Mutating a minibinder against a Kitasatospora indigofera recombinase-type protein

The target is a resolvase/invertase-type recombinase catalytic domain-containing protein from Kitasatospora indigofera, or possibly one domain of it: MLQEPPHLPVGRVSVALYVVTNDPTLAEALAEHCRRYAEAREWDVAVCAEDQLPEQPLDQRTGWNSVTAALSGGSASGIVTWTRSMVAATGDSWDQLAALVADRGAFLAAAALDTPDGRTHLAQ

The starting design is a 66-residue minibinder: SKEFEYKMDKIAAKILKIILKILKKLYKKTTSGREKRAIQFYINMAKELIEMYEARIKAFEEEARQ

Modelled complex:
């Protein structure tokens, strides 16, 4: 933890938003969705990054590297992307990536999949 | 309103299914491996989003039957 106030909770989660698309208008809209997802959970947004070449491996994506740098630097403790497909080709690779992020003490969330889908609860 | 959101979800699912059909046709016509991977990315995303909207639609319809 970065803060050390004696008896005051200072625990607002800070996240990095990440989206991938080759359409700038869509990127803005998807980033806004991820931002609202974070705001609904009272999370701060430390960085918002995007990549335009979805066919690139993650380690070659400049925007993704900015997100992982935010985790390493401590300015973010979670990553919010829109769909799992933005960072993982399969469910297994999503699970593997989420585990790697969790090993760093952070979390990985997909805003499109984690919104109420009607099977878990109804949002009001 | 929930009825308005339901109507919008149905429209979104319909549009996404049309987009998915177009993407699949484009995938078959494309010969570049790089371009095929990019198109496959959007195919996967469209499928994921359709599942989300259909789940929301089903939940509303199930609730409305009560």
């Amino acid at each position: 933890m970065l803060q050390e106030p004696p008896h005051l909770p200072v625990g607002r989660v800070s996240v990095a938003l990440y989206v991938v698309t080759n359409d700038p208008t869509l990127a803005e809209a998807l980033a806004e969705h991820c931002r609202r997802y974070a705001e609904a959970r009272e999370w701060d947004v430390a960085v918002c990054a995007e990549d335009q070449l979805p066919e690139q491996p993650l380690d070659q994506r400049t925007g993704w590297n900015s997100v992982t740098a935010a985790l390493s630097g401590g300015s973010a403790s979670g990553i919010v992307t829109w769909t799992r497909s933005m960072v993982a080709a399969t469910g297994d690779s999503w699970d593997q990536l989420a585990a790697l992020v969790a090993d760093r003490g952070a979390f990985l969330a997909a805003a499109a999949l984690d919104t109420p889908d009607g099977r878990t609860h109804l949002a009001q | 309103s929930k009825e308005f959101e339901y109507k919008m979800d149905k429209i979104a699912a319909k549009i996404l299914k049309i987009i998915l059909k177009i993407l699949k046709k484009l995938y078959k016509k494309t010969t570049s491996g790089r371009e095929k991977r990019a198109i496959q990315f959007y195919i996967n995303m469209a499928k994921e989003l359709i599942e989300m909207y259909e789940a929301r639609i089903k939940a509303f319809e199930e609730e409305a039957r009560q």

The binder meets the target through its second helix. Binder Arg34 and Arg37 lie against target Glu55, Phe41 rests on target Val20, Pro54 and Met86, and Tyr42 hydrogen-bonds to target Thr21 and Asn22. Further along, binder Met45, Glu48 and Leu49 cover the target stretch from Trp82 to Met86, and binder Met52 meets target Ala112.

All structures and outcomes here are computed predictions, not experimental measurements. Each mutation is made in the binder, on the best design so far, and judged against that design.

Is predicted binding preserved, improved or reduced following Leu49Phe?

Result: Reduced. The leucine fits against target Trp82 and Thr83, whereas the mutant cannot be placed reliably on the target. Phenylalanine is also hydrophobic, so the likely difficulty is fitting its larger, rigid ring.

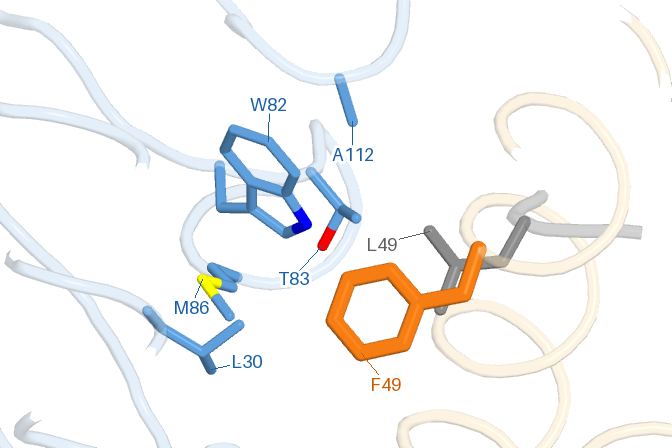
Leu49Phe, with the old side chain gray, the new one orange, and target residues including Trp82 and Thr83 blue. Each close-up shows one of several predicted models, with close polar atoms joined by dashes; the description keeps to bonds found in a majority of the models.

What is your best estimate: does Tyr42Leu strengthen, weaken or preserve binding?

Result: Preserves it, by this estimate. Tyrosine hydrogen-bonds to target Thr21 and Asn22 and leans on Pro54, while leucine finds no lasting partner. Those contacts seem to add little overall. With no clear gain, the tyrosine stays.

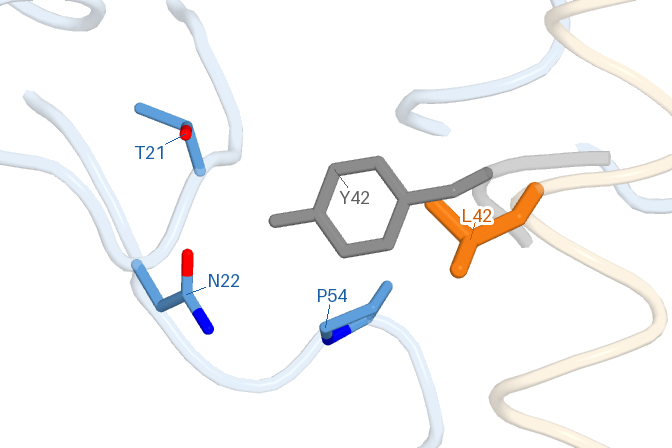
Tyr42Leu beside target Thr21, Asn22 and Pro54.

Met52Trp would impair recognition of the target. True?

Result: True, recognition is predicted to suffer. Methionine lies against target Ala112, but with tryptophan no dependable binding arrangement emerges. The double ring may be too bulky for a spot that accommodates a slim, flexible chain.

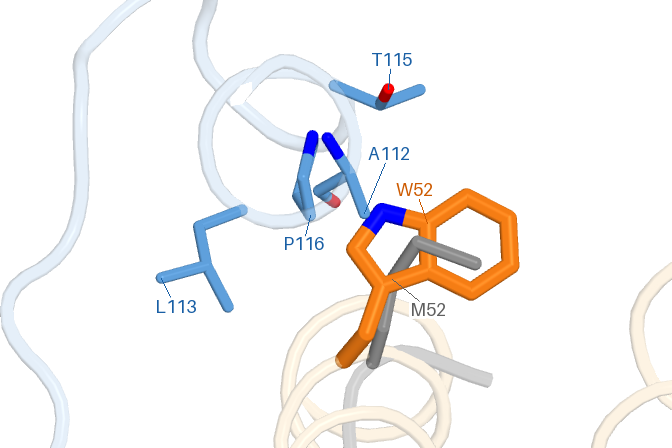
Met52Trp with target Ala112, Leu113, Thr115 and Pro116.

Does Glu48Gln leave modelled binding preserved, improved or reduced?

Result: Reduced. Glutamate rests against target Thr83 and Arg84 and hydrogen-bonds to the backbone of Arg84 and Ser85, as well as the Ser85 side chain. The mutant's placement is uncertain. Glutamine is nearly the same size, which suggests that the site depends on a charged carboxylate whose oxygens both accept hydrogen bonds.

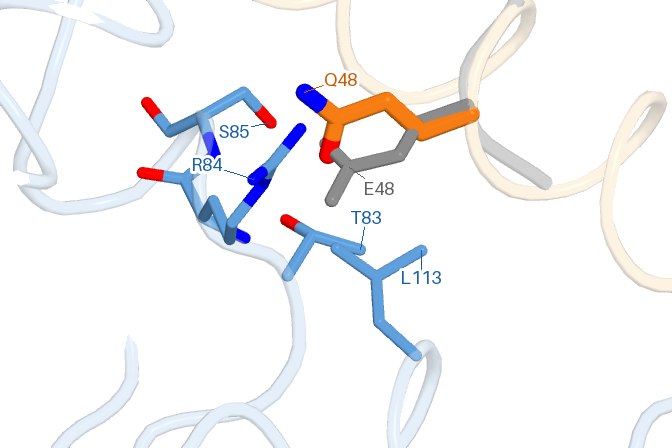
Glu48Gln laid onto the earlier design's pose, near target Thr83, Arg84 and Ser85.

Would you expect Leu49Lys to strengthen, weaken or preserve binding?

Result: Weaken it, by this estimate. Leucine's fit against target Trp82 and Thr83 gives way to a complex that cannot be modelled with confidence. Lysine probably brings a charge into a place better served by a nonpolar group.

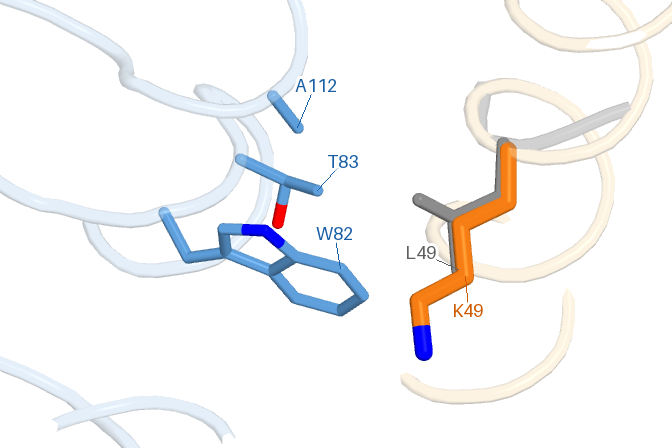
Leu49Lys overlaid on the earlier design's pose, with target Trp82, Thr83 and Ala112.

Is it true that Asn44Asp would impair recognition?

Result: True, according to the prediction. Asparagine only grazes target Ser85 and Ala89, yet the aspartate mutant has no trustworthy docked position. Such light contacts do not explain the loss, though an added negative charge one helical turn from binder Glu48 may be unfavorable.

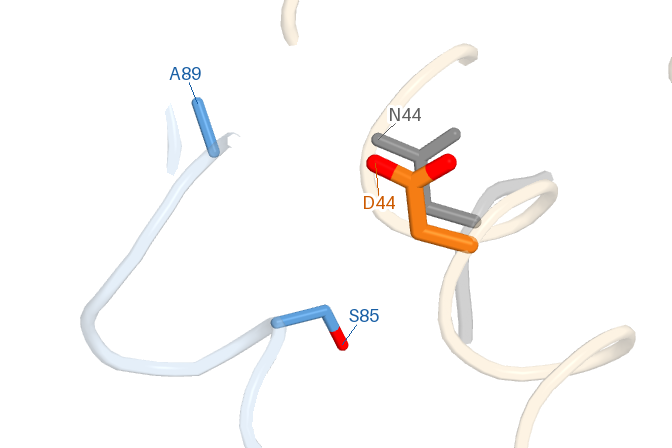
Asn44Asp near target Ser85 and Ala89.

Following Ala59Ser, is predicted binding preserved, improved or reduced?

Result: Preserved. Alanine has no regular partner on the target, and serine merely brushes target Asp117. A small hydroxyl at the fringe of the site appears to matter little, and the mutation is not kept.

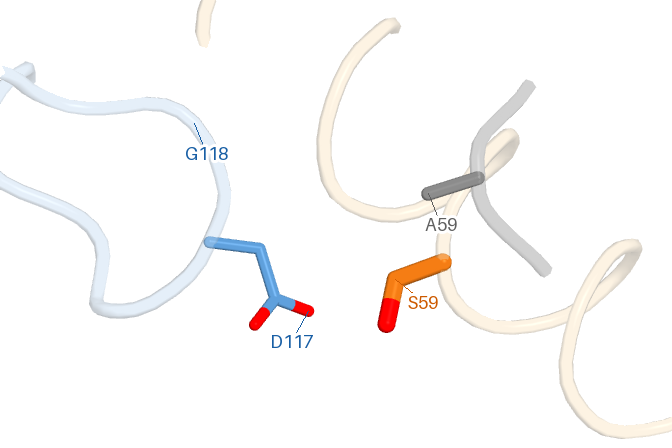
Ala59Ser with target Asp117 and Gly118.

Could you estimate whether Tyr42Arg strengthens, weakens or preserves binding?

Result: Preserves it, by this estimate. Arginine keeps a hydrogen bond to target Asn22 but gives up tyrosine's contacts with Thr21, Pro54 and the Asn22 backbone. The binder shifts, and its Leu49 leaves target Trp82. Position 42 again looks tolerant, but tyrosine is retained.

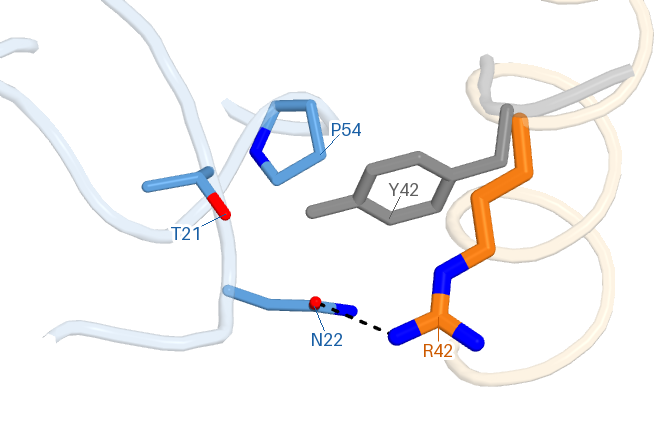
Tyr42Arg beside target Thr21, Asn22 and Pro54.

Glu48Leu would impair recognition of the target. True?

Result: True, modelled recognition is impaired. Leucine's side chain cannot reproduce glutamate's hydrogen bonds to target Arg84 and Ser85, and no convincing complex is found. Covering those polar groups without giving them a partner is probably costly.

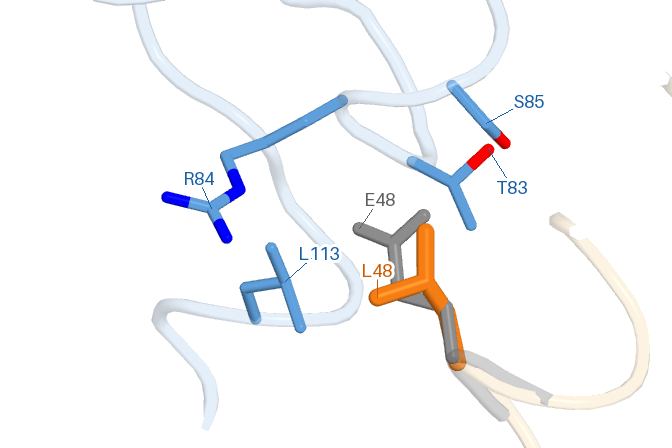
Glu48Leu placed on the earlier design's pose, near target Thr83, Arg84 and Ser85.

Is computed binding preserved, improved or reduced by Met52Phe?

Result: Reduced. Where methionine meets target Ala112, phenylalanine leaves the binder's position in doubt. Together with the tryptophan mutant, this suggests that aromatic rings fit poorly here.

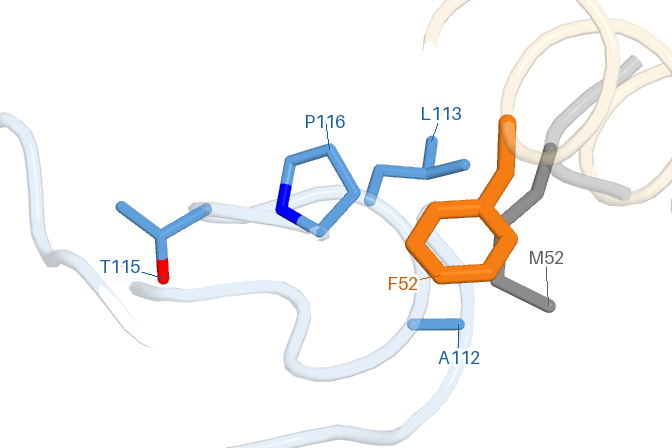
Met52Phe with target Ala112, Leu113, Thr115 and Pro116.

By your best estimate, does Met52Ile strengthen, weaken or preserve binding?

Result: Strengthens it greatly, by this estimate. Isoleucine keeps methionine's contact with target Ala112 and also reaches Leu113 and Pro116. Its compact, branched shape plausibly matches this nonpolar patch, and it has less flexibility to lose on binding. This mutant becomes the best design so far.

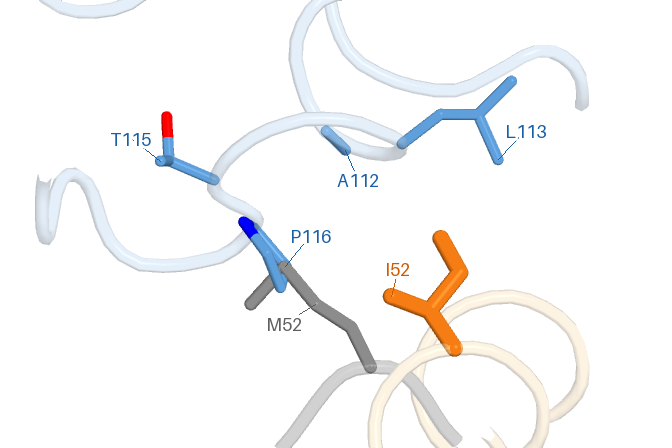
Met52Ile with target Ala112, Leu113, Thr115 and Pro116.

Is it true that Ala38Arg would impair recognition?

Result: Not true; recognition is predicted to improve. Both alanine and arginine lie against target Glu55. The added positive charge may complement that acidic residue, although no new salt bridge appears. Elsewhere, a salt bridge that binder Glu48 makes with target Arg84 in the Met52Ile design is lost. Ala38Arg is carried forward alongside Met52Ile.

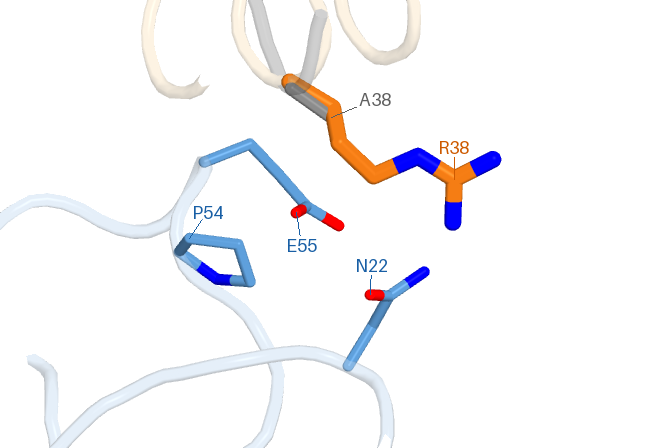
Ala38Arg near target Asn22, Pro54 and Glu55.

Is predicted binding preserved, improved or reduced following Asn44Glu?

Result: Sharply reduced. Like asparagine, glutamate only skims target Ser85 and Ala89. Binder Glu48 regains its salt bridge with target Arg84, while binder Arg38 loses touch with target Glu55. Since aspartate also fares badly here, negative charge is a plausible cause, though the local contacts do not settle it.

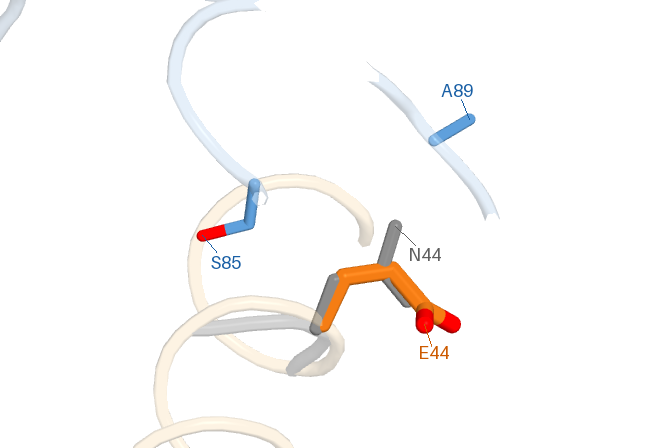
Asn44Glu near target Ser85 and Ala89.

Would you expect Ala59Val to strengthen, weaken or preserve binding?

Result: Preserve it, by this estimate. Neither alanine nor valine is in consistent contact with the target, so the extra nonpolar surface presumably has nothing to rest on. Alanine stays.

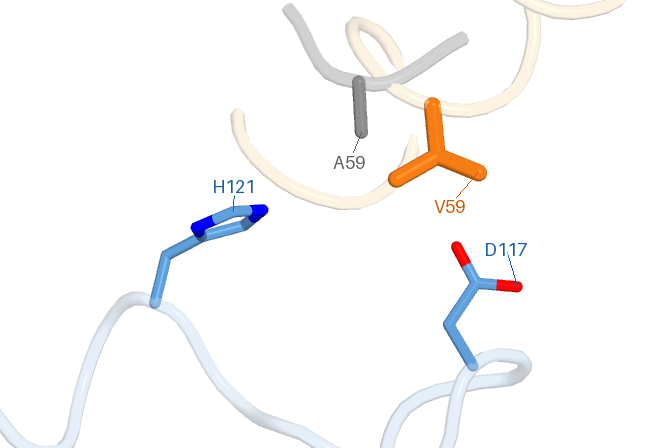
Ala59Val with target Asp117 and His121.

Met45Leu would impair recognition of the target. True?

Result: True, recognition is expected to decline. In the best design so far, methionine rests on target Met86. Leucine meets target Thr83 instead, and binder Leu49 loses its own contact with that threonine. The longer, unbranched methionine may reach its partner without disturbing the neighboring fit.

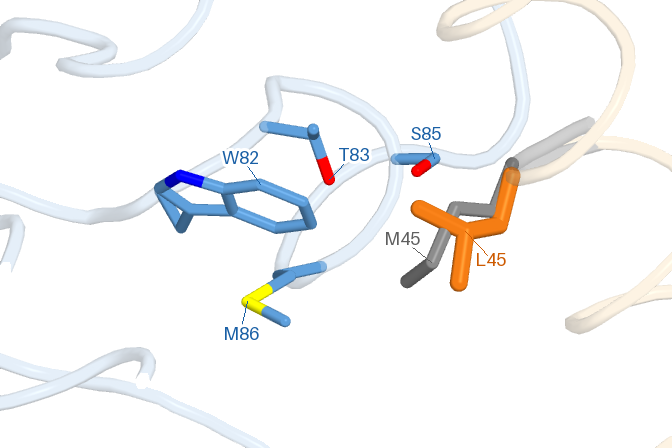
Met45Leu among target Trp82, Thr83, Ser85 and Met86.

Does Ala55Ser leave modelled binding preserved, improved or reduced?

Result: Preserved. Neither side chain holds a contact with the target, which is consistent with a small polar substitution making little difference. The mutation is not carried forward.

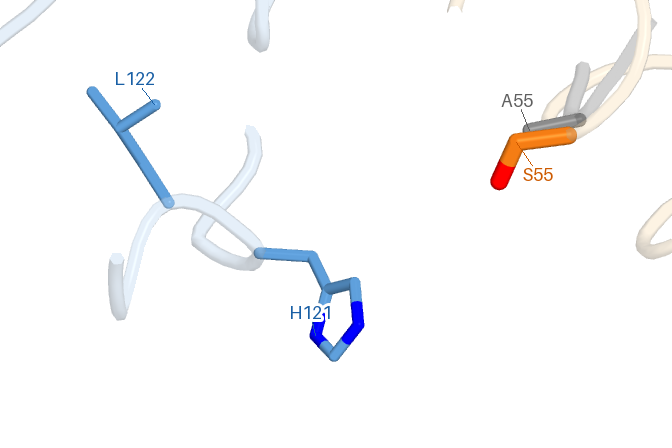
Ala55Ser with target His121 and Leu122.

Could you estimate whether Arg37Tyr strengthens, weakens or preserves binding?

Result: Weakens it greatly, by this estimate. Tyrosine keeps arginine's contact with target Glu55 and adds Pro54, but removes a positive charge beside the acidic residue. Binder Glu48 regains the salt bridge to target Arg84 while losing its bond to the Ser85 side chain. Binder Tyr42 loses its bond to the backbone of target Asn22, and binder Leu49 parts from target Thr83. The missing charge and these scattered losses may outweigh the gains.

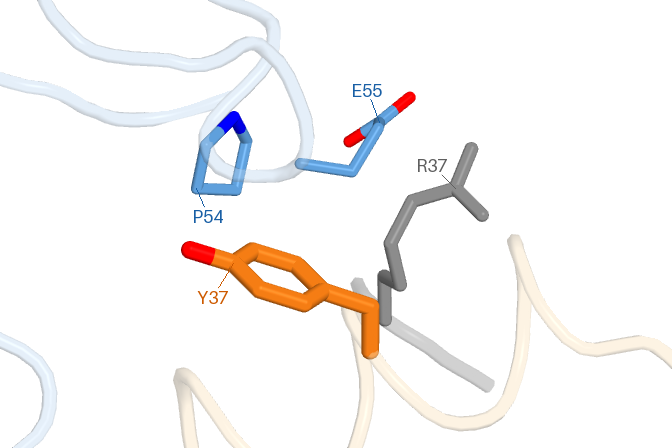
Arg37Tyr beside target Pro54 and Glu55.

Is it true that Glu48Gly would impair recognition?

Result: True, and the predicted impairment is severe. Glycine removes the side chain that bonds to target Arg84 and Ser85, and the binder can no longer be positioned reliably. Glycine may also loosen the helix, but the missing carboxylate is what this mutant shares with the glutamine and leucine mutants.

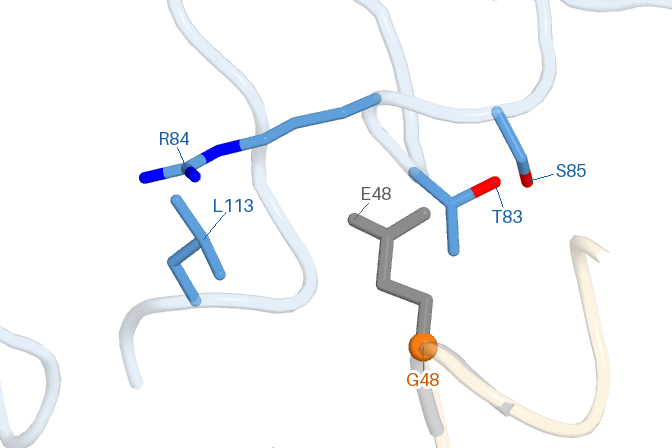
Glu48Gly laid onto the earlier design's pose, near target Thr83, Arg84 and Ser85.

Is computed binding preserved, improved or reduced following Leu49Ile?

Result: Greatly reduced. Leucine touches target Trp82 and Thr83, whereas isoleucine retains only Trp82. These side chains have the same atoms but branch at different points, so shape seems to matter here beyond being nonpolar.

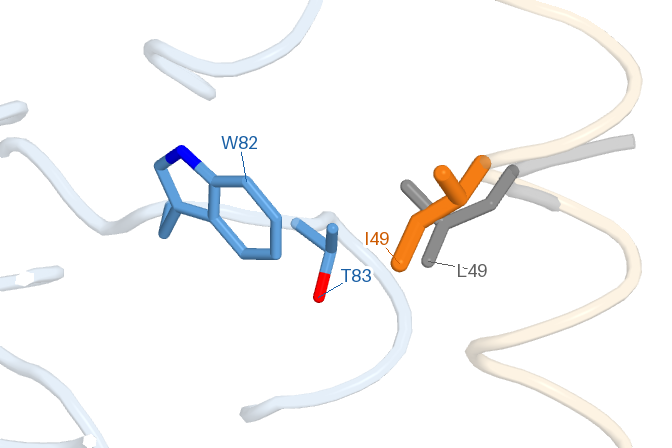
Leu49Ile beside target Trp82 and Thr83.

The best design overall carries Ala38Arg and Met52Ile. Its interface is modelled with confidence, and it is predicted to bind far better than the starting design.

Its sequence is: SKEFEYKMDKIAAKILKIILKILKKLYKKTTSGREKRRIQFYINMAKELIEIYEARIKAFEEEARQ

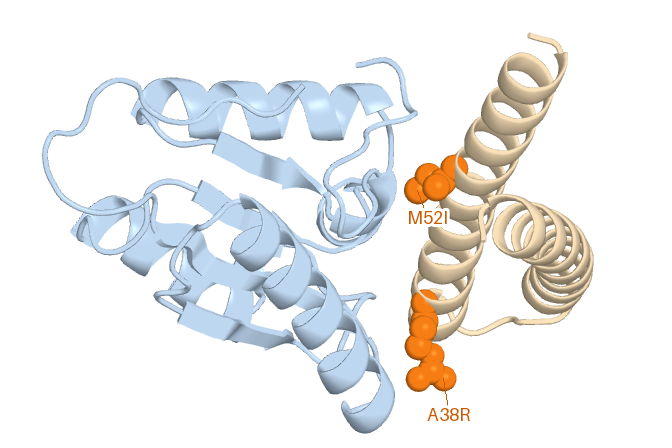
The whole final complex, with the target pale blue, the binder pale orange, and the side chains from Ala38Arg and Met52Ile as orange spheres.

What does this target want from a binder? The predictions favor a helix that presents glutamate at position 48 to target Arg84 and Ser85, surrounded by carefully shaped nonpolar side chains. Its hydrogen bonds look more important than its salt bridge, which vanishes in an improved mutant and returns in much poorer ones. The preferred neighbors are methionine at 45 against target Met86, leucine at 49 against target Trp82 and Thr83, and isoleucine at 52 against target Ala112 and Leu113. Similar side chains are not interchangeable: isoleucine brings a large predicted gain at 52 and a large loss at 49.

Near target Glu55, the predictions favor arginine at binder positions 37 and 38. Binder Arg34 forms a salt bridge with that same glutamate, and binder Phe41 covers target Val20, Pro54 and Met86, though neither is tested by mutation. Position 42 tolerates leucine or arginine, and the small substitutions tried at 55 and 59 make little difference. The changes to avoid in the binder, by these predictions, are replacing Glu48, an aromatic ring at 49 or 52, lysine or isoleucine at 49, leucine at 45, tyrosine at 37, and an acidic side chain at 44.